Designing a minibinder for a DUF2283 domain-containing protein from Bacillales

How does a small protein grip a surface made mostly of β-strands, where acidic side chains lie among nonpolar ones? Backbone groups need hydrogen-bond partners, nonpolar patches need cover, and charges need either water or a counter-charge. This is the problem posed by the site on the target, a DUF2283 domain-containing protein from Bacillales.

Target sequence: MKYSISQSVKIVDMNDEIMAEVLFDHGDFELSALAVGSSVITNELGLRQFDVVYDRREGKKQRIRIVDIEIDLITQPATTRVYLEPRTLIIGQHDVGEV

Starting sequence of the 65-residue binder: SRPRVLIFAFRRPNASLAVVVIVQDGRVEIRPLIEGNPSEEELERFRRKRREIAREFGVEVPELN

This is the structural model for those sequences.
């Protein structure tokens, strides 16, 4: 079954003011049935300016819970989207530099 | 009034693609961002996603080449 895996990411400044709200697309995957409450392993996320990027440095992995599964029956063929636990990234603290 | 920025990011191995939605003063602007060398398949998927986002915000967008 094909799933589109997404994650909401808020980008905030040092005063906790929202600078941008990002829906990050991890991509499409052909997988067995997934469930809310299961987890996935991805690279950690970080910032390069306002770009949300994978931190691909060694050992930068995270386990993230699936919090919602949305099935769109209006679309032909029907689509299924998986939402991961939201993440907040802070400008200046979660920068991963030029990689 | 301060703009609200929503970014729909599609990171691929050789490209970064995004749809940037800017909401300010009751107006909605949708901008594409395309960096790197996306494949034709990746571009077509991106064009479809951009149209879907525009429809959700009630905004008509020109076709991407």
């Amino acid at each position: 079954m094909k799933y589109s895996i997404s994650q909401s990411v808020k980008i905030v400044d040092m005063n906790d003011e929202i600078m941008a709200e990002v829906l990050f697309d991890h991509g499409d995957f052909e997988l067995s049935a997934l469930a809310v409450g299961s987890s996935v392993i991805t690279n950690e996320l970080g910032l390069r300016q306002f770009d949300v990027v994978y931190d691909r440095r060694e050992g930068k992995k995270q386990r993230i819970r699936i919090v919602d599964i949305e099935i769109d029956l209006i679309t032909q063929p029907a689509t299924t989207r998986v939402y991961l636990e939201p993440r907040t990234l802070i400008i200046g603290q979660h920068d991963v530099g030029e990689v | 009034s301060r703009p609200r920025v929503l970014i729909f990011a599609f990171r691929r191995p050789n490209a970064s693609l995004a749809v940037v939605v800017i909401v300010q003063d009751g107006r909605v602007e949708i901008r594409p961002l395309i960096e790197g060398n996306p494949s034709e398949e990746e571009l077509e998927r991106f064009r479809r996603k951009r149209r879907e986002i525009a429809r959700e915000f009630g905004v008509e967008v020109p076709e991407l080449n």

However plausible they seem, all structures and binding effects here are computed predictions, not measurements. Each step makes a mutation in the template, meaning the best design so far, and is judged against it. Target residues are always labelled as such; all others belong to the binder.

1. L33 sits in the third strand of the starting design, which cannot be placed on the target with confidence. If L33→E goes into the binder, is the complex more or less stable? Prediction: Far more stable, and this variant becomes the template. E33 makes no consistent contact with the target, so contacts do not explain the gain. Replacing a nonpolar side chain with a charged one may help indirectly, by favoring one fold or docking arrangement.

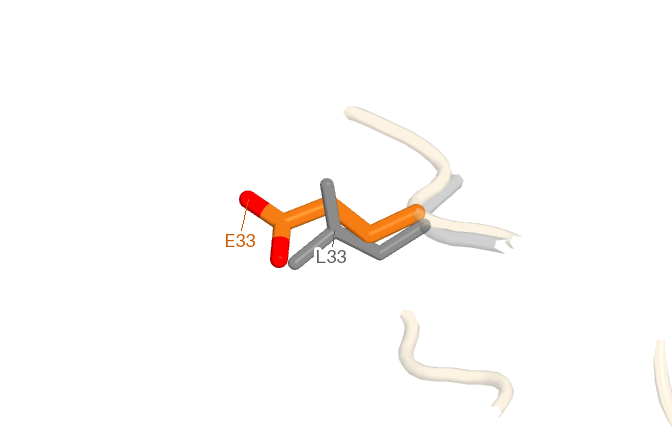
Close-up of L33→E, with no target residue near enough to draw; in close-ups the old side chain is gray, the new one orange and target residues blue. In every panel, a dashed line is a polar contact in that particular model; some don't hold up in repeat predictions, and the text doesn't count them.

2. F10, in the first strand, rests against target D25. Is F10→Y a favorable change for binding? Prediction: No, it is unfavorable, and the template keeps F10. Tyrosine rests against the same aspartate, so the contacts offer no explanation. One possibility is that its added hydroxyl loses some water without finding a good partner.

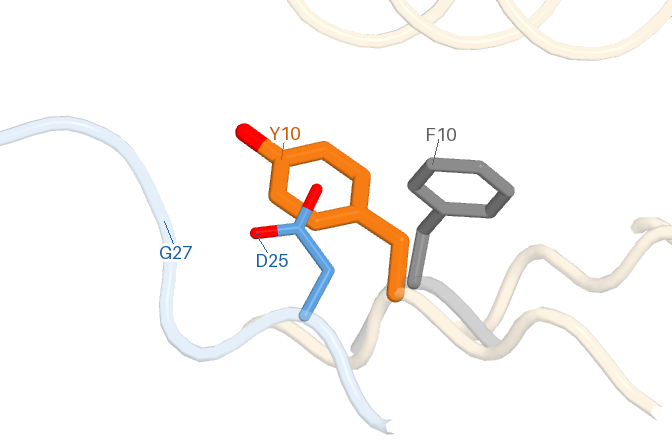
Close-up of F10→Y with target D25 and G27.

3. L6, also in the first strand, lies against target E21. Would L6→R likely compromise the binder's hold on the target? Prediction: Yes, severely, so L6 stays. The variant has no reliable placement on the target. Although arginine beside glutamate looks attractive, leucine probably supplies nonpolar packing, against the glutamate's carbon stem or within the binder, that a flexible charged side chain cannot replace.

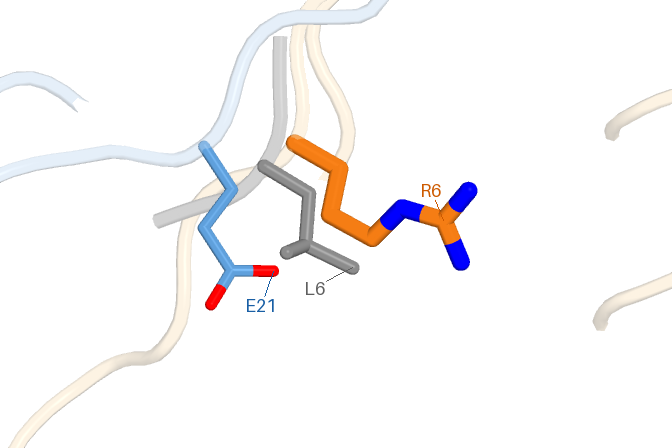
Close-up of L6→R with target E21.

4. R45, in the binder's first helix, forms salt bridges with target D25 and D28. If R45→D is introduced, does binding go down? Prediction: No, it goes up, and D45 joins the template. The aspartate has no lasting target contact, but binder R11 gains a backbone hydrogen bond with target D25. Releasing the helix from its salt bridges may let the first strand pair further along the target.

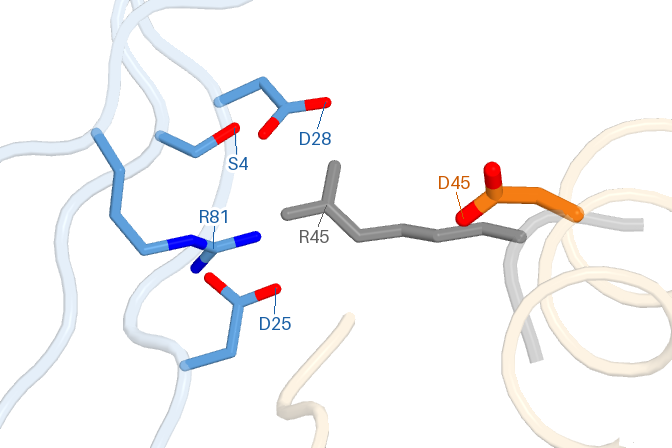
Close-up of R45→D with target S4, D25, D28 and R81.

5. A9, in the first strand, makes backbone hydrogen bonds with target L23 and D25 and touches target F24. With A9→W, is the complex more or less stable? Prediction: Far less stable, and A9 is retained. Tryptophan keeps those contacts and reaches target D51, but binder L6 loses its packing on target E21. Binder E33 also leaves the like charge of target D51, which evidently does not compensate. The bulky ring probably pushes the binder out of its seat.

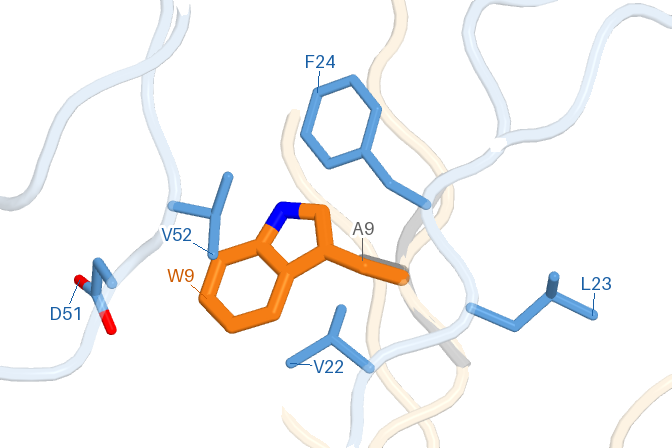
Close-up of A9→W with target V22, L23, F24, D51 and V52.

6. R11, in the first strand, lies against target F24 and Y54 and shares a backbone hydrogen bond with target D25. Does R11→L count as favorable for binding? Prediction: No, it is unfavorable, and the template is unchanged. Leucine still touches the aromatic rings, but the hydrogen bond is gone. A wholly nonpolar side chain may suit this spot poorly, despite its aromatic neighbors.

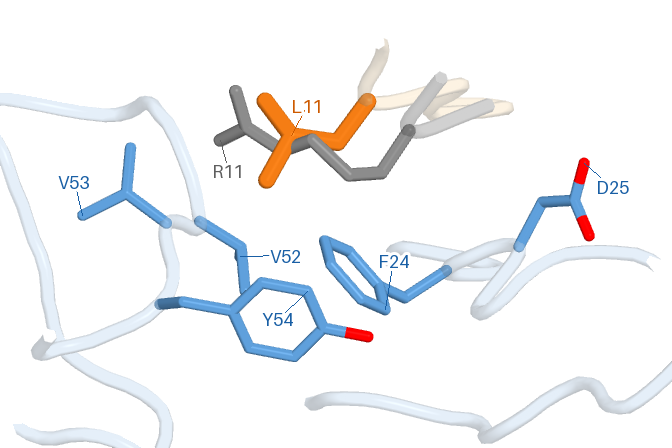
Close-up of R11→L with target F24, D25, V52, V53 and Y54.

7. V5, early in the first strand, touches target A20 and pairs with the backbone of target E21. Is V5→Y likely to loosen the binder's hold? Prediction: Yes, the hold likely weakens, so V5 remains. Tyrosine preserves the packing and the hydrogen bond, which leaves the loss unexplained by the contacts.

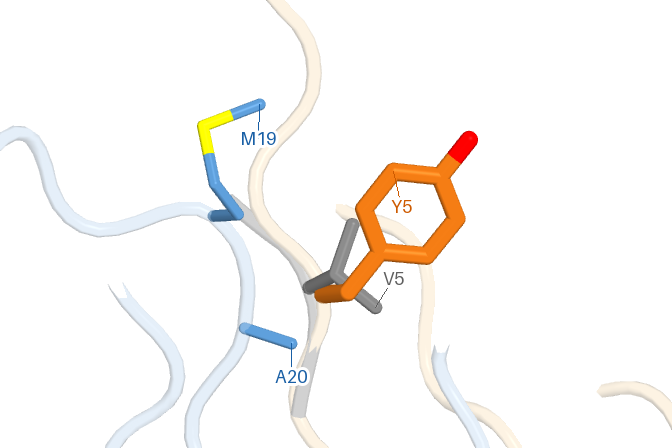
Close-up of V5→Y with target M19 and A20.

8. A9 sits against target F24, with its backbone bonded to target L23 and D25. Does binding drop with A9→V? Prediction: No, it holds about steady, and the template keeps alanine. Valine retains these contacts and adds one with target V22. There seems to be room for a small branched side chain, unlike tryptophan, but filling it brings no clear benefit.

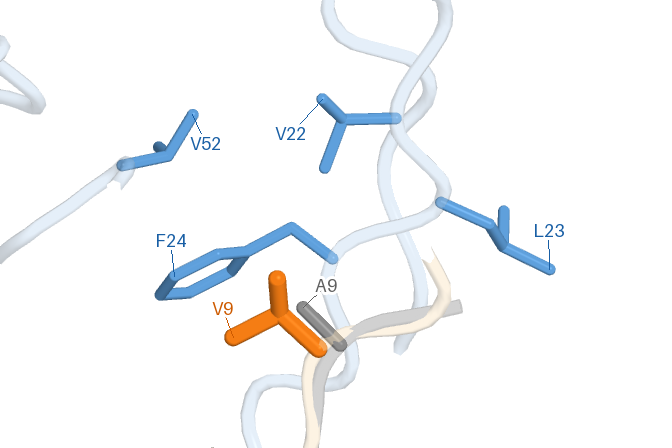
Close-up of A9→V with target V22, L23, F24 and V52.

9. I7, in the middle of the first strand, pairs with the backbone of target E21 and L23 and leans on target V22. Would I7→F make the complex more or less stable? Prediction: Much less stable, so I7 is kept. No dependable bound arrangement emerges for this variant. Isoleucine's β-branched shape favors strands, and a longer, rigid ring may not fit where the backbones need to meet.

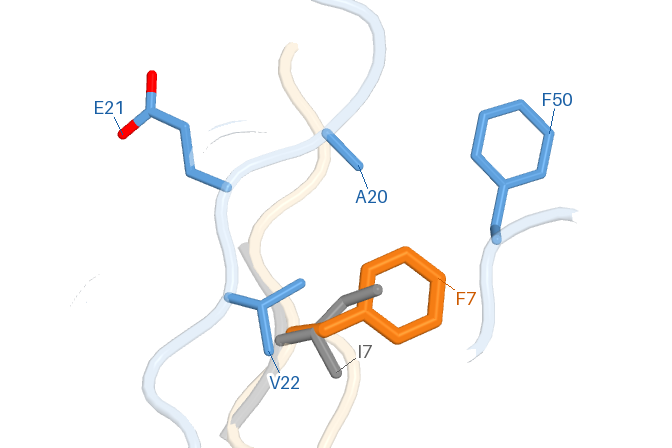
Close-up of I7→F with target A20, E21, V22 and F50.

10. R12, at the far end of the first strand, forms a salt bridge with target D25. Would you call R12→Q favorable for binding? Prediction: No, it is strongly unfavorable, and R12 stays. The binder can no longer be positioned with confidence. Glutamine can donate hydrogen bonds but carries no charge, which suggests that arginine's pairing with the aspartate anchors this end of the strand.

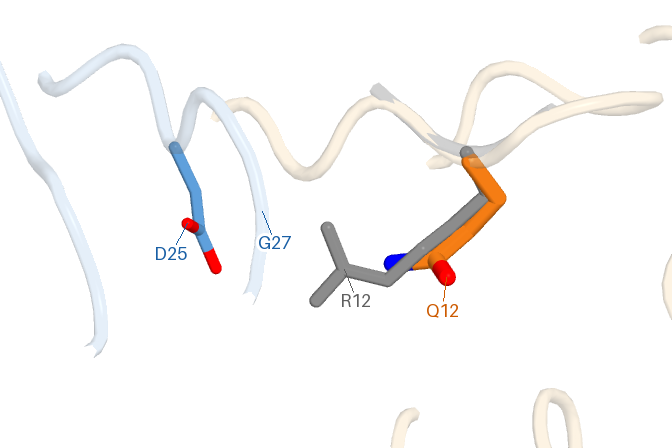
Close-up of R12→Q, with the variant laid onto the template's pose, beside target D25 and G27.

11. R11 contacts target F24 and Y54 and bonds to the backbone of target D25. Would R11→F compromise the binder's grip? Prediction: Yes, it likely does, and the template stands. Phenylalanine keeps all of this and also touches target V53 and R56, while binder R2 gains a hydrogen bond to the backbone of target I18. These added contacts do not account for a loss. As with leucine, the position may prefer a polar tip that can face water.

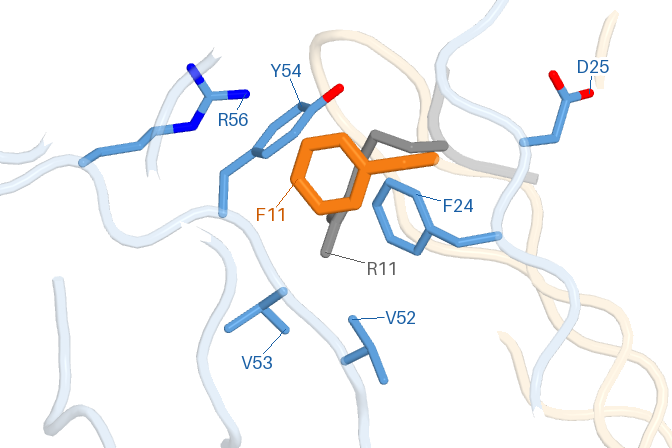
Close-up of R11→F with target F24, D25, V52, V53, Y54 and R56.

12. F8, in the first strand, covers target L23. If F8→L is made, does binding fall? Prediction: Yes, it falls sharply, so F8 is retained. Leucine still meets target L23, and the contacts alone do not explain so large an effect. The broad aromatic ring may shield that side chain more fully or give better support to the binder's own fold.

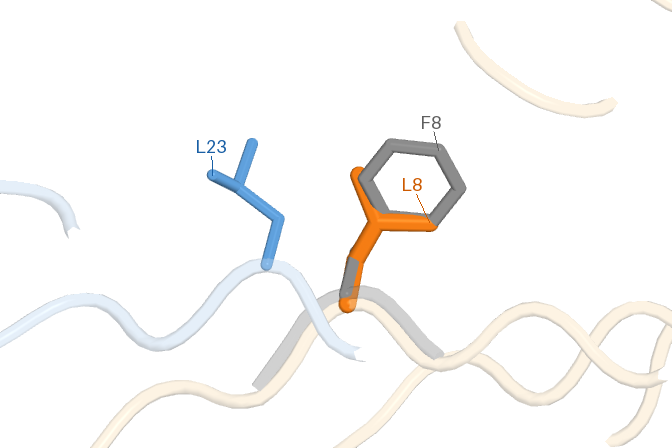
Close-up of F8→L with target L23.

13. The template still has R11 beside target F24 and Y54, with its backbone bonded to target D25. If R11→Q goes in, does the complex gain or lose stability? Prediction: It gains stability, and Q11 is carried forward. Glutamine keeps the packing and the backbone bond, and binder R2 gains a hydrogen bond to the backbone of target I18. That bond also appears with phenylalanine, so it cannot be the whole reason. Glutamine may succeed by staying polar while removing a positive charge near target R56.

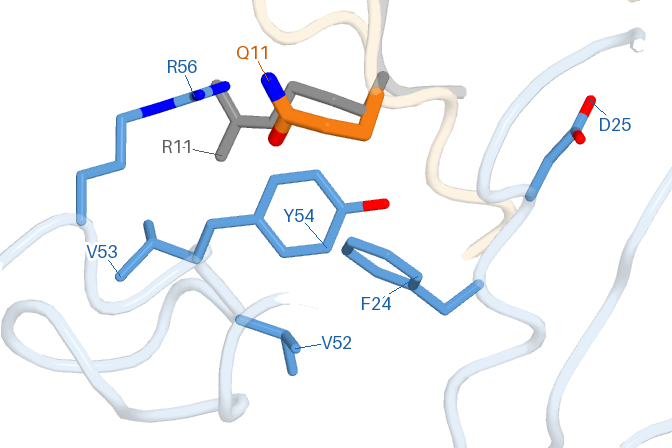
Close-up of R11→Q with target F24, D25, V52, V53, Y54 and R56.

14. Q11 now touches target F24 and Y54 and pairs with the backbone of target D25. Is Q11→P a favorable mutation for binding? Prediction: No, it is unfavorable, and Q11 stays. Of these contacts, proline keeps only the one with target F24. It lacks an amide hydrogen and restricts the backbone's angles, which probably cuts the strand pairing short.

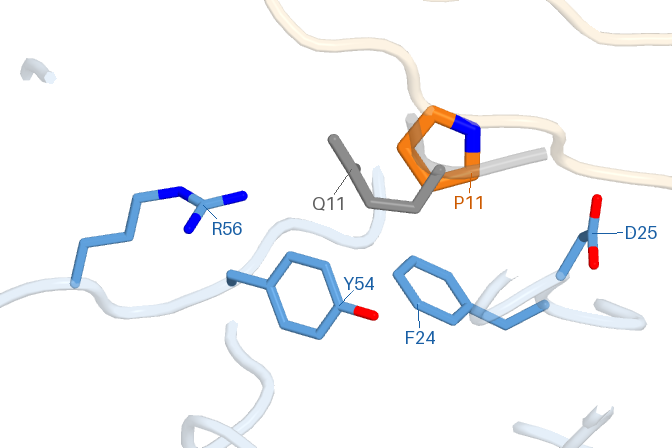
Close-up of Q11→P with target F24, D25, Y54 and R56.

15. R12 pairs its positive charge with target D25. Is R12→K likely to weaken the hold on the target? Prediction: Yes, greatly, so the template keeps arginine. Lysine has the same charge but forms no persistent target contact. Taken with the glutamine result, this suggests that the site needs arginine's reach and its flat guanidinium group, whose shape matches a carboxylate.

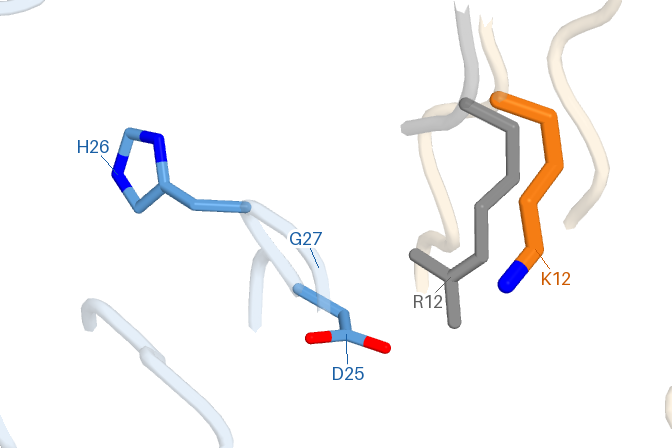
Close-up of R12→K with target D25, H26 and G27.

16. V5 rests on target A20 and bonds to the backbone of target E21. Does introducing V5→W lower binding? Prediction: No, binding stays about the same, and valine remains in the template. Tryptophan keeps the local contacts, although binder R2 loses its hydrogen bond to target I18. Since so large a ring is tolerated, bulk alone is unlikely to explain tyrosine's poorer showing.

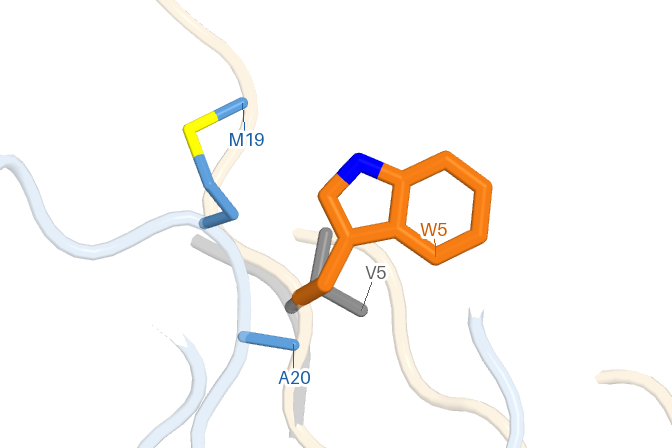
Close-up of V5→W with target M19 and A20.

17. F10 lies against target D25. Would F10→L leave the complex more or less stable? Prediction: Less stable, so F10 is kept. Leucine still touches the aspartate, but the hydrogen bond from binder R2 to target I18 disappears. That bond is also lost in step 16 without clear cost, so it is a doubtful explanation. With tyrosine also worse, the position may suit a flat, wholly nonpolar ring.

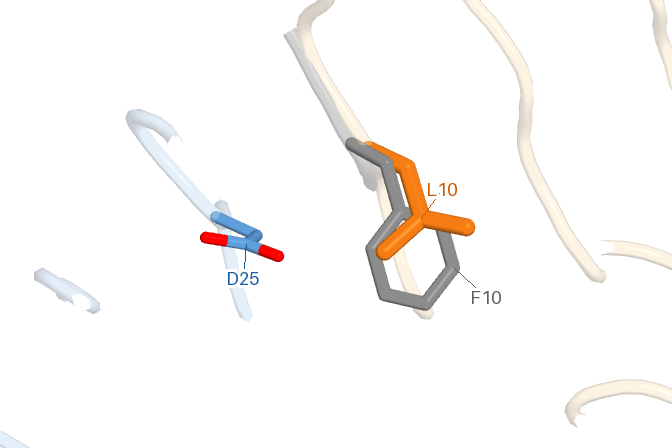
Close-up of F10→L with target D25.

The best design overall is the template from step 13, which carries R11→Q/L33→E/R45→D. It is predicted to bind far better than the starting design, and its interface is modelled with confidence.

Final sequence: SRPRVLIFAFQRPNASLAVVVIVQDGRVEIRPEIEGNPSEEELEDFRRKRREIAREFGVEVPELN

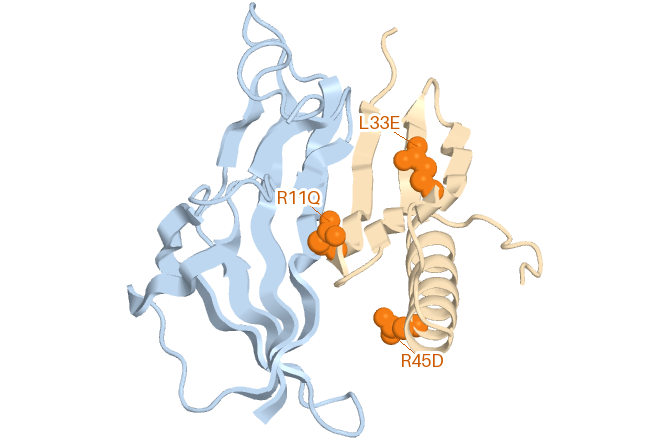
The whole final complex, with the target pale blue, the binder pale orange and the side chains that differ from the start as orange spheres.

What does this target want from a binder? The predictions favor a strand laid alongside its own, with binder positions 5, 7, 9 and 11 hydrogen-bonded to the backbone of target E21, L23 and D25. They favor valine at 5, where tryptophan is tolerated, isoleucine at 7, a small residue such as alanine or valine at 9, and neutral, polar glutamine at 11. On the strand's other face, they favor L6, F8 and F10 lying against target E21, L23 and D25, respectively.

Salt bridges flank this core in the model. Arginine at 12 meets target D25, and neither lysine nor glutamine substitutes for it. Binder R2, R4 and E35 pair with target E17, E21 and R48, respectively, though no step tests them. Away from the pairing strand, the predictions favor glutamate over leucine at 33, despite the like charge of target D51 nearby, and aspartate over arginine at 45.

The changes to avoid, as predicted, are tyrosine at 5, arginine at 6, bulky rings at 7 or 9, leucine at 8, leucine or tyrosine at 10, and nonpolar residues or proline at 11. Overall, the predictions favor a well-seated strand with closely matched side chains over simply adding contacts.